User: The target is a nuclear transport factor 2 family protein from the Terrabacteria group.

Target sequence: MIKREFAEKWIYKLKKYWLEKNIDGVCSLFTNTKFYQETPFIKPFLTIEEIKEEWYHVKNEEIHNIEINVLAIDGNTVIANWYLEQNNDVYDGIYQIMFNDKNECIYFKSWEMLKQEVENNG

Starting minibinder: MKFELTPEEEKELAEQFEAAFRAYEQSSSPNKEEALQDAVEEIRKEAKEQGISLRAFKKSLLRFLAKRQ

The two are predicted to dock like this:
Amino acid sequence: MIKREFAEKWIYKLKKYWLEKNIDGVCSLFTNTKFYQETPFIKPFLTIEEIKEEWYHVKNEEIHNIEINVLAIDGNTVIANWYLEQNNDVYDGIYQIMFNDKNECIYFKSWEMLKQEVENNG
Amino acid sequence: MKFELTPEEEKELAEQFEAAFRAYEQSSSPNKEEALQDAVEEIRKEAKEQGISLRAFKKSLLRFLAKRQ
């Protein structure tokens, strides 16, 4: 059973490492992750090397705001909302994060929506 | 590696997404969701070979999906 205090601390570490662009810190959260998916249409990563390669993008981003909040906990599953303003983009989404009995993340799945300005079609 | 797309790269990706999603919408197969994921993965692999980052690819897909709404 995942305690709310643990879930909030884990989420805070993700946010902290993200803001700091600390790729090694982020990767330390996923060393035992067997399933990592950034969006339902994109095939999941199955290795830490794939996860690390993707996280390198953060070096090229300008983060203006990031909030990640625990919404619910059910057994070993944490559901969080995440919100990100970076560069000129706004993202809003949901994480499903699952832990083993050693409190290690084994499954990470993200749903995200990129807020779009309506473009003129003329 | 590219984190922003040229208009031509964006147009090319959008055309590939359109083809994949049209096939999905026209399919009555019970495994069409898996087929769509596979089609999108093939597009992603090609984009990666052209130097397009996963971040730029994902933004293009999300823009494409927003326009279909």

Expert: All structures and binding effects discussed here are computed predictions, not experimental measurements.

User: The first step is Arg55→Trp, in the binder's third helix. The arginine forms a salt bridge with target Glu54 and lies against His57. What happens?

Expert: Predicted binding is essentially unchanged, so the starting design remains the incumbent. Tryptophan gives up the salt bridge but rests against target His57 and Glu61, which may compensate.

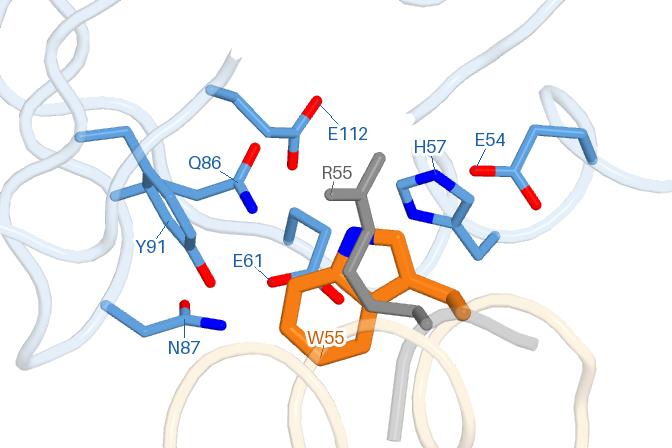
Arg55→Trp near target Glu54, His57 and Glu61, with the old side chain gray, the new one orange and target residues blue. The close-ups each come from a single predicted structure, whose polar contacts are dashed; a bond that most other predictions lack is treated as absent in the text.

User: What about Lys67→Ala, near the end of that helix? The lysine makes no lasting contact with the target.

Expert: The score hardly moves, and the lysine stays. Alanine makes no lasting contact either, so the position probably contributes little.

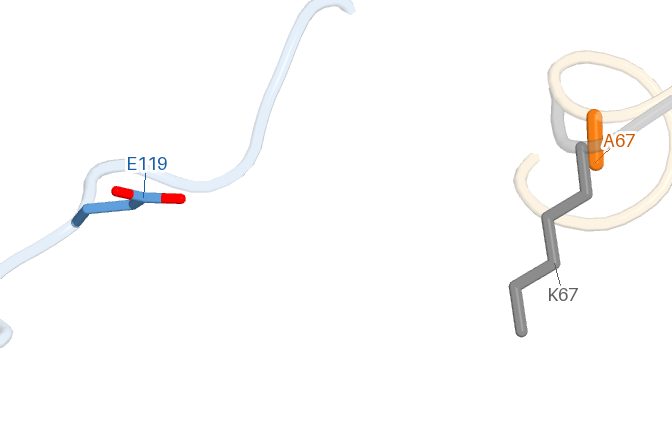
Lys67→Ala with target Glu119.

User: Next is Phe21→Leu + Leu54→Arg + Lys58→Glu + Leu65→Ile. Phe21, in the first helix, and Leu65 touch target Phe41. Leu54 meets target Phe45 and Glu54, while Lys58 pairs with target Glu38 and Glu112 and touches Thr39 and Ile42.

Expert: Predicted binding is about the same, and the incumbent stands. Ile65 and Arg54 retain target Phe41 and Phe45 respectively, but Leu21 loses contact, as does binder Phe3. Glu58 sits near target Glu38, Glu54 and Glu112, where repulsion would be expected. The contacts don't explain why this is tolerated.

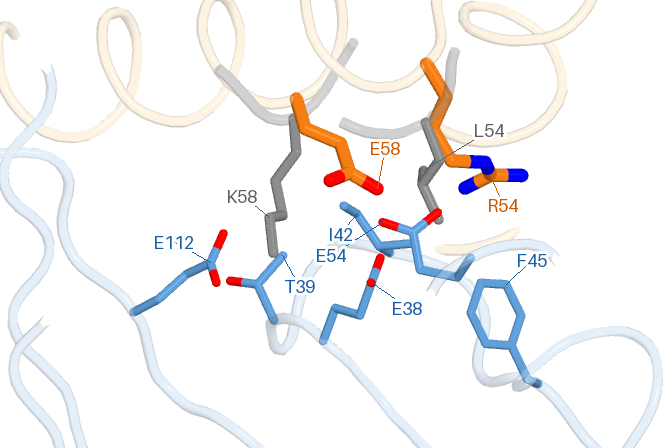
Lys58→Glu and Leu54→Arg with target Glu38, Ile42, Phe45, Glu54 and Glu112.

User: And Phe3→Glu + Val40→Pro? Phe3, in the opening loop, lies against target His57 and Asn60. Val40, in the second helix, grazes target Phe41.

Expert: That is a large predicted loss, with no reliable placement of the binder. Proline lacks the backbone hydrogen a helix needs and may distort this one, though removing the aromatic ring could also matter.

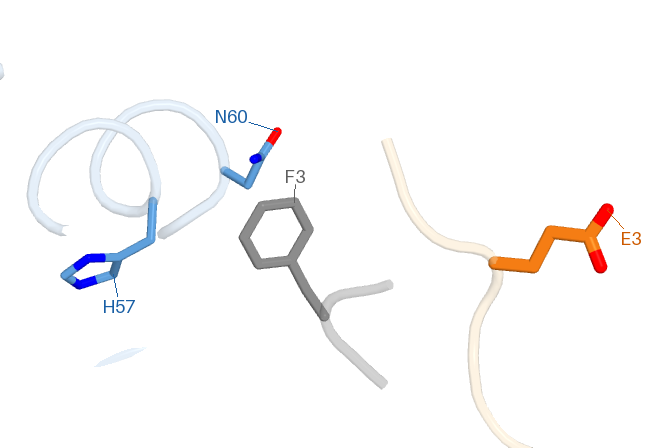
Phe3→Glu, overlaid on the incumbent's pose, with target His57 and Asn60.

User: How does Phe3→Thr + Leu36→Trp + Lys58→Phe + Arg63→Glu fare? Phe3 and Lys58 have the partners already described, Leu36 touches target Phe41, and Arg63 touches target Leu114.

Expert: It is predicted to bind far more weakly and is set aside. The modelled arrangement is too uncertain to read contacts from. Bulky rings at 36 and 58 might crowd the interface, but no single mutation can be blamed.

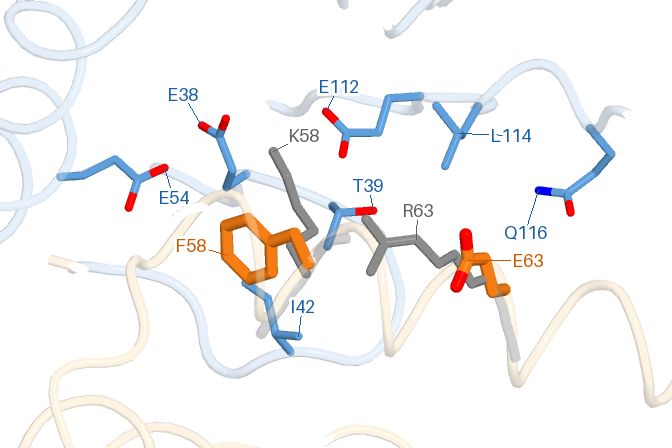
Lys58→Phe and Arg63→Glu with target Glu38, Ile42, Glu112 and Leu114.

User: What does Val40→Ile do, given the valine's light contact with target Phe41?

Expert: It makes no appreciable difference to predicted binding, so valine stays. Isoleucine only brushes target Phe41 and Ile42, and binder Phe3 loses target His57. One extra carbon apparently adds little packing.

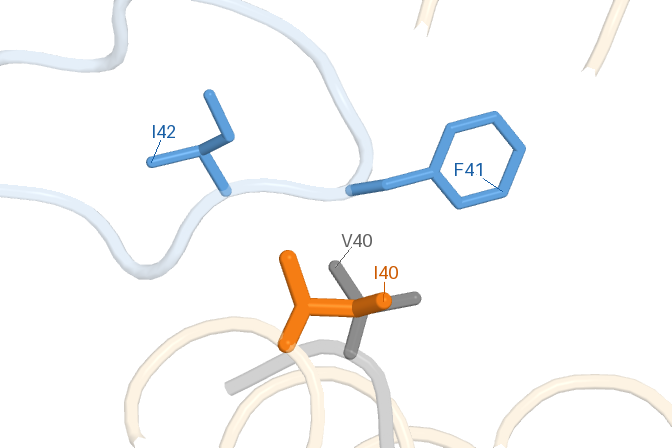
Val40→Ile with target Phe41 and Ile42.

User: Now Gln37→Met, also in the second helix. The binder's glutamine skims the target's Gln37, Pro40, Phe41, Lys43 and Pro44.

Expert: This is predicted to improve binding and becomes the incumbent. Methionine settles against target Ile42 and Lys43, although binder Phe3 loses target Asn60. A flexible, nonpolar side chain probably suits this largely hydrophobic loop better than an amide that prefers water.

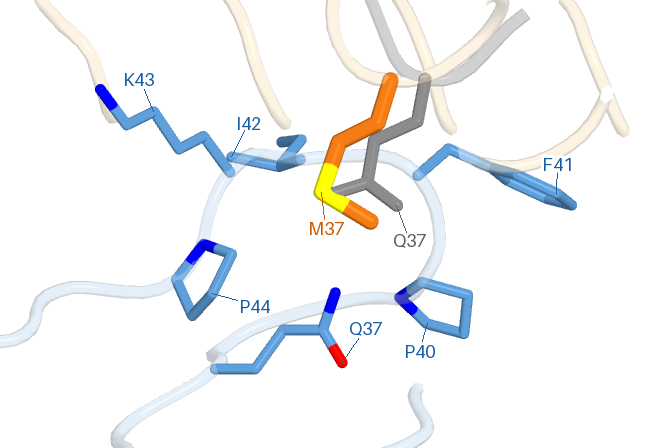
Gln37→Met with target Pro40, Phe41, Ile42, Lys43 and Pro44.

User: Then comes Val40→Asp + Arg55→Asp + Leu61→Ala + Leu62→Met. Val40 grazes target Phe41 and Ile42, and Arg55 engages target Glu54 and His57. Leu61 covers target Ile42, and Leu62 meets target Glu112 and Leu114.

Expert: Predicted binding is sharply reduced, with no trustworthy pose, and the Met37 design stays. Plausibly, the aspartates suit neither the hydrophobic loop nor the acidic surface, while alanine leaves a gap.

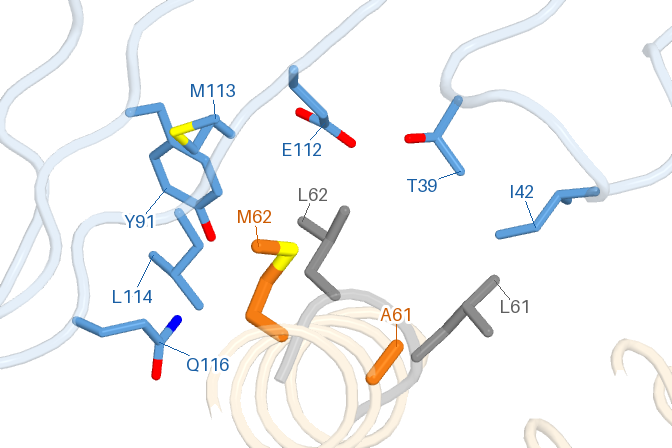
Leu62→Met and Leu61→Ala, overlaid on the incumbent's pose, with target Ile42, Glu112 and Leu114.

User: What of Glu41→Asp + Leu54→Phe + Lys58→Met + Leu62→Gln? Binder Glu41 lies against target Lys43. Leu54 touches target Phe45 and Glu54, and Lys58 and Leu62 both reach target Glu112.

Expert: The variant is inferior by the score and is dropped. Asp41 keeps target Lys43, Phe54 adds target Glu38 and Ile42, and Gln62 hydrogen-bonds to target Glu112 and the Leu114 backbone. Met58 touches target Glu38 and Thr39 without salt bridges. Burying polar glutamine may cost more than its bonds repay, but the contacts give no clear explanation.

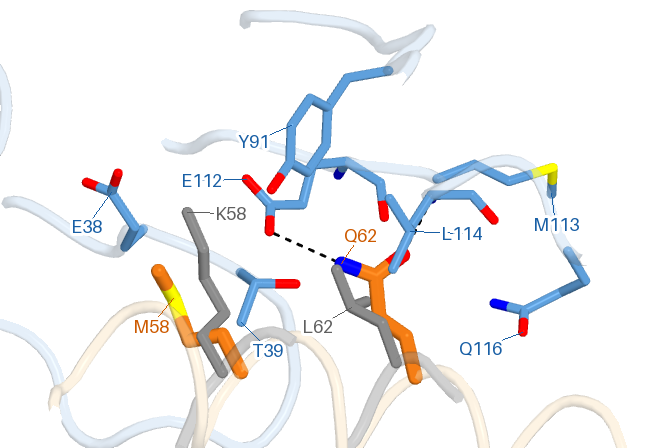
Leu62→Gln and Lys58→Met with target Glu38, Thr39, Glu112 and Leu114.

User: And Leu54→Ile + Lys58→Phe, replacing the leucine on target Phe45 and Glu54, and the lysine paired with target Glu38 and Glu112?

Expert: The pair is predicted to impair binding severely and is not kept. Ile54 retains only target Glu54, while Phe58 lies against target Glu38 and Ile42. Since glutamate at 58 was tolerated in one combination, lost charge may not be the whole story. The ring's bulk or the lost Phe45 contact could matter.

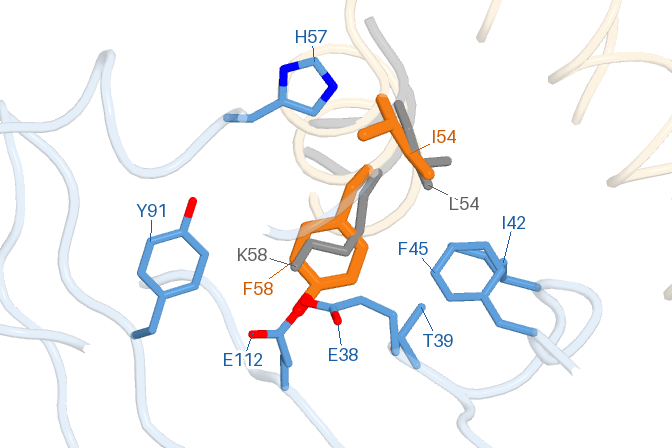
Lys58→Phe and Leu54→Ile with target Glu38, Ile42, Phe45 and Glu112.

User: Next, Glu41→Arg + Lys59→Arg. Glu41 touches target Lys43, and Lys59 forms a salt bridge with target Asp89 while resting on Leu114.

Expert: A large predicted loss leaves the incumbent in place. No dependable pose emerges. Arg41 might repel target Lys43, or the broader tip of Arg59 might fit poorly despite preserving the charge.

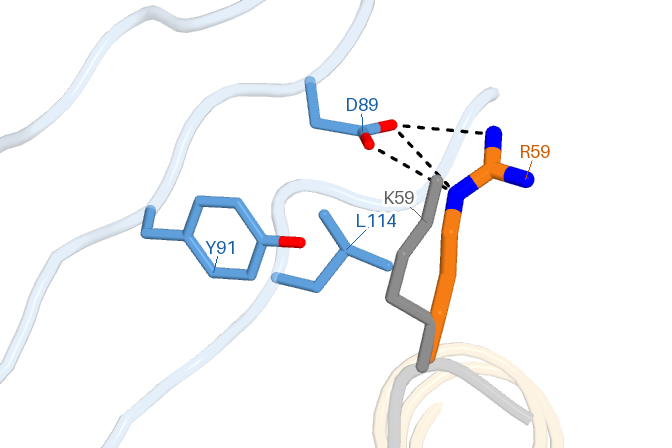
Lys59→Arg with target Asp89, Tyr91 and Leu114.

User: How about Leu54→Phe + Leu61→Phe, both in the third helix? Leu54 meets target Phe45 and Glu54, and Leu61 meets target Ile42.

Expert: This design is predicted to bind more tightly and takes over as incumbent. Phe54 adds target Glu38 and Ile42, and Phe61 spans target Thr39, Phe41 and Ile42. Binder Val40 now presses on target Ile42 and Arg55 pairs with target Glu38, though Leu65 loses target Phe41. The rings probably enclose the hydrophobic loop more fully, but neither is tested alone.

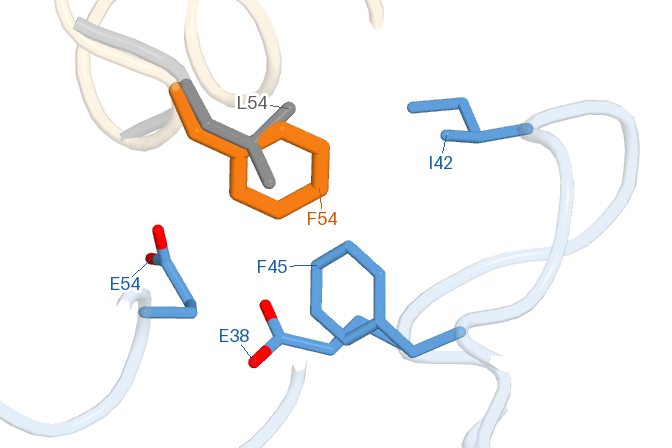
Leu54→Phe with target Glu38, Ile42, Phe45 and Glu54.

User: What follows from Glu41→Tyr + Phe57→Glu? Glu41 touches target Lys43, and binder Phe57 rests on target Ile42.

Expert: Predicted binding is greatly reduced, so neither is carried forward. Tyr41 keeps target Lys43, but Glu57 has no stable partner, and binder Val40 and Phe54 also lose target Ile42. Salt bridges shift too. A charge at 57 likely disrupts the hydrophobic cluster, although the tyrosine may contribute.

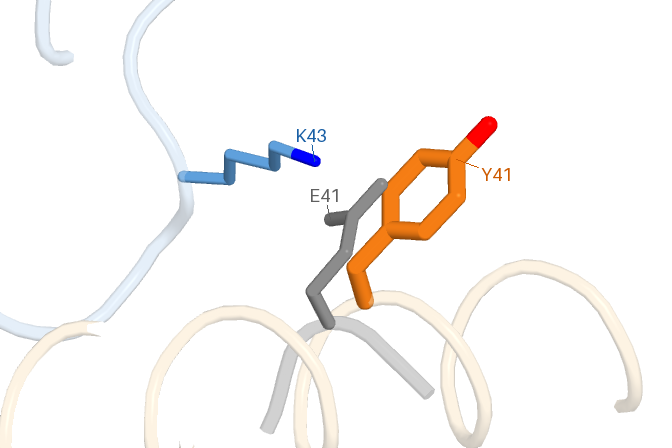
Glu41→Tyr with target Lys43.

User: Now Lys59→Glu + Phe61→Tyr + Leu62→Phe + Arg63→Asp. Lys59 pairs with target Asp89, Phe61 covers the target's loop, Leu62 meets target Glu112 and Leu114, and Arg63 brushes target Leu114 and Gln116.

Expert: It is far inferior by the score, cannot be placed with confidence, and is dropped. Glu59 could repel target Asp89, and the larger side chains at 61 and 62 may not fit.

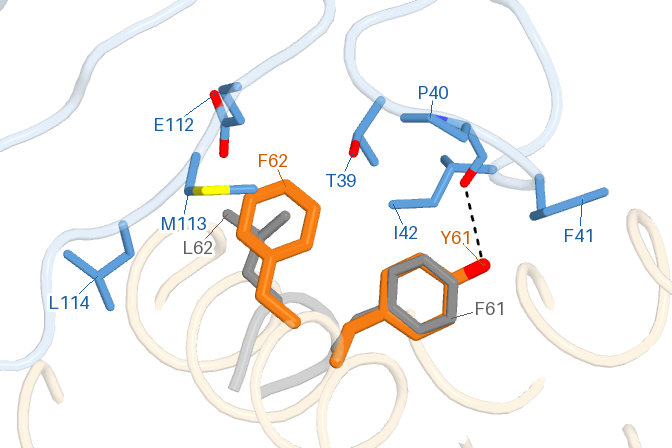
Leu62→Phe and Phe61→Tyr with target Phe41, Ile42, Glu112 and Leu114.

User: And Arg55→Glu + Lys58→Glu + Phe61→Leu + Lys67→Ser? Arg55 pairs with target Glu38 and Glu54 and hydrogen-bonds to His57. Lys58 pairs with target Glu38 and Glu112, Phe61 covers the loop, and Lys67 has no lasting partner.

Expert: The incumbent stays, as this is predicted to bind much more weakly, with an unresolved pose. Reversing both charges beside the target's glutamates may be too much, and leucine presumably gives up some packing.

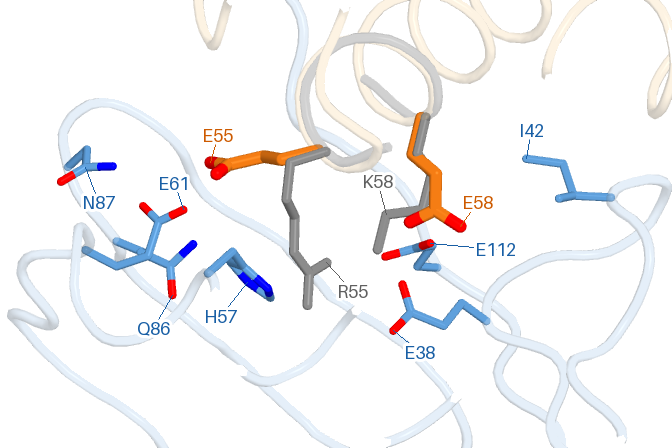
Lys58→Glu and Arg55→Glu, overlaid on the incumbent's pose, with target Glu38, His57, Glu61 and Glu112.

User: What about Phe3→Tyr + Phe21→Trp + Glu41→Asp + Arg55→His? Phe3 now just grazes target Asn60, Phe21 touches target Phe41, and Glu41 touches target Lys43. Arg55 engages target Glu38, Glu54 and His57.

Expert: Together they bring a predicted gain, and all enter the incumbent. Tyr3 lies against target His57, while Trp21 and Asp41 keep their predecessors' partners. His55 hydrogen-bonds to target Glu54 and Glu61 and rests on His57, and binder Lys58 adds packing against target Glu38. Those hydrogen bonds and the larger aromatics may help, but credit cannot be divided.

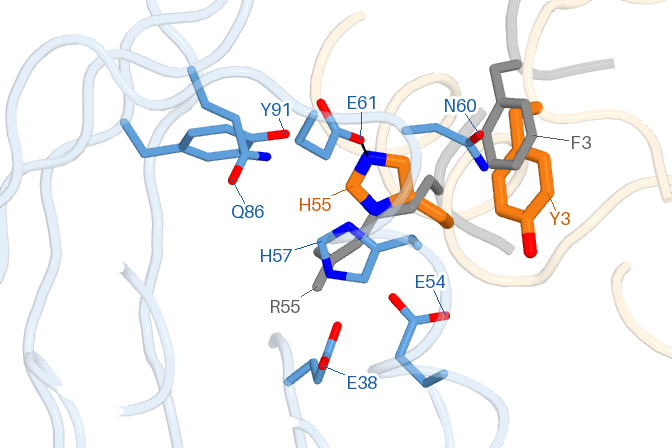
Arg55→His and Phe3→Tyr with target Glu54, His57, Asn60 and Glu61.

User: Next is Gln50→Lys + Ser60→Ala, in the second and third helices. Neither original residue holds a contact with the target.

Expert: Predicted binding is effectively unchanged, and neither is adopted. The replacements also stay clear of the target, which probably explains the result, although binder Lys58 loses its packing against target Glu38.

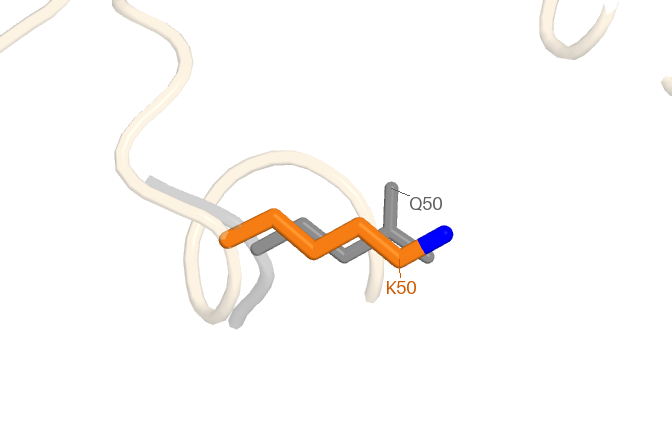
Gln50→Lys, with no target residue close enough to draw.

User: How does Glu33→Lys + Asp41→Met + His55→Leu + Phe61→Tyr do? Glu33, in the second helix, grazes target Phe41, and Asp41 touches target Lys43. His55 bonds to target Glu54 and Glu61, and Phe61 covers target Phe41 and Ile42.

Expert: The combination is predicted to impair binding heavily and is discarded. Lys33 reaches target Phe41 but approaches the like-charged Lys109, while Met41 keeps target Lys43. Leu55 loses the hydrogen bonds, Tyr61 trades target Phe41 for Thr39, and binder Val40 and Phe57 leave target Ile42. Repulsion and looser packing may both contribute.

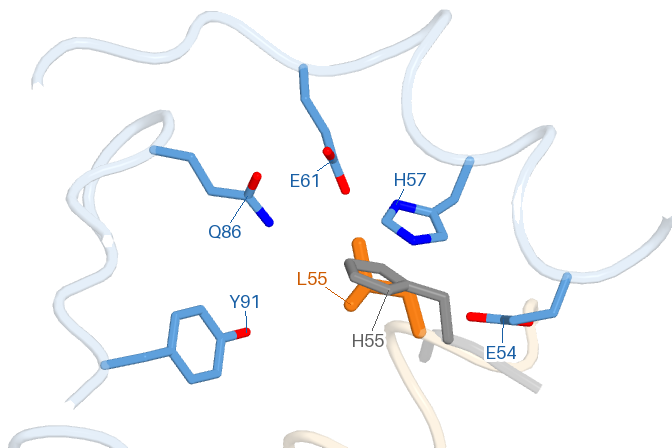
His55→Leu with target Glu54, His57, Glu61, Gln86 and Tyr91.

User: Which design is best overall?

Expert: It is the incumbent carrying Phe3→Tyr + Phe21→Trp + Gln37→Met + Glu41→Asp + Leu54→Phe + Arg55→His + Leu61→Phe. It has a confidently modelled interface and is predicted to bind far more tightly than the start.

Final sequence: MKYELTPEEEKELAEQFEAAWRAYEQSSSPNKEEALMDAVDEIRKEAKEQGISFHAFKKSFLRFLAKRQ

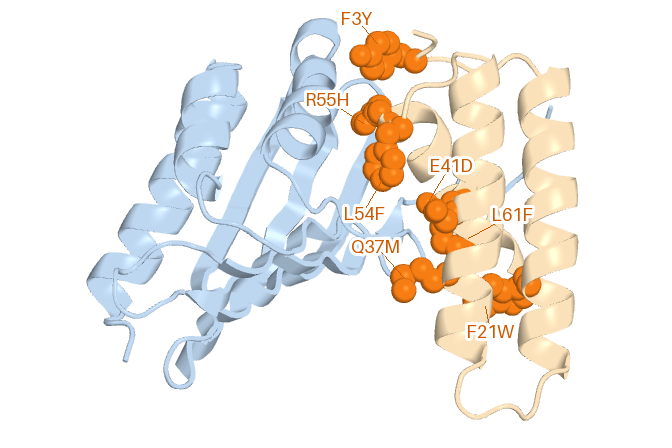
The whole final complex, with the target pale blue, the binder pale orange and side chains that differ from the start as orange spheres.

User: What does this target want from a binder?

Expert: The predictions chiefly favor hydrophobic packing around the target loop bearing Phe41, Ile42 and Phe45. Binder Trp21, Leu36, Met37, Val40, Phe54, Phe57 and Phe61 supply it, and only Met37 shows a predicted gain in isolation. Acidic binder Asp38 and Asp41 meet target Lys43.

Along the acidic surface, the favored design uses hydrogen-bonding His55 at target Glu54 and Glu61, Lys58 at target Glu38 and Glu112, and Lys59 at target Asp89. Neither the original charge at 55 nor that at 58 appears indispensable. Aromatic Tyr3 meets target His57, and nonpolar Leu62 meets target Leu114.

The predictions argue against proline or aspartate at binder position 40, arginine at 41, acids at 55, 57 or 59, phenylalanine at 58, and alanine or tyrosine at 61. Each appears only in combination with other mutations, so these warnings are tentative.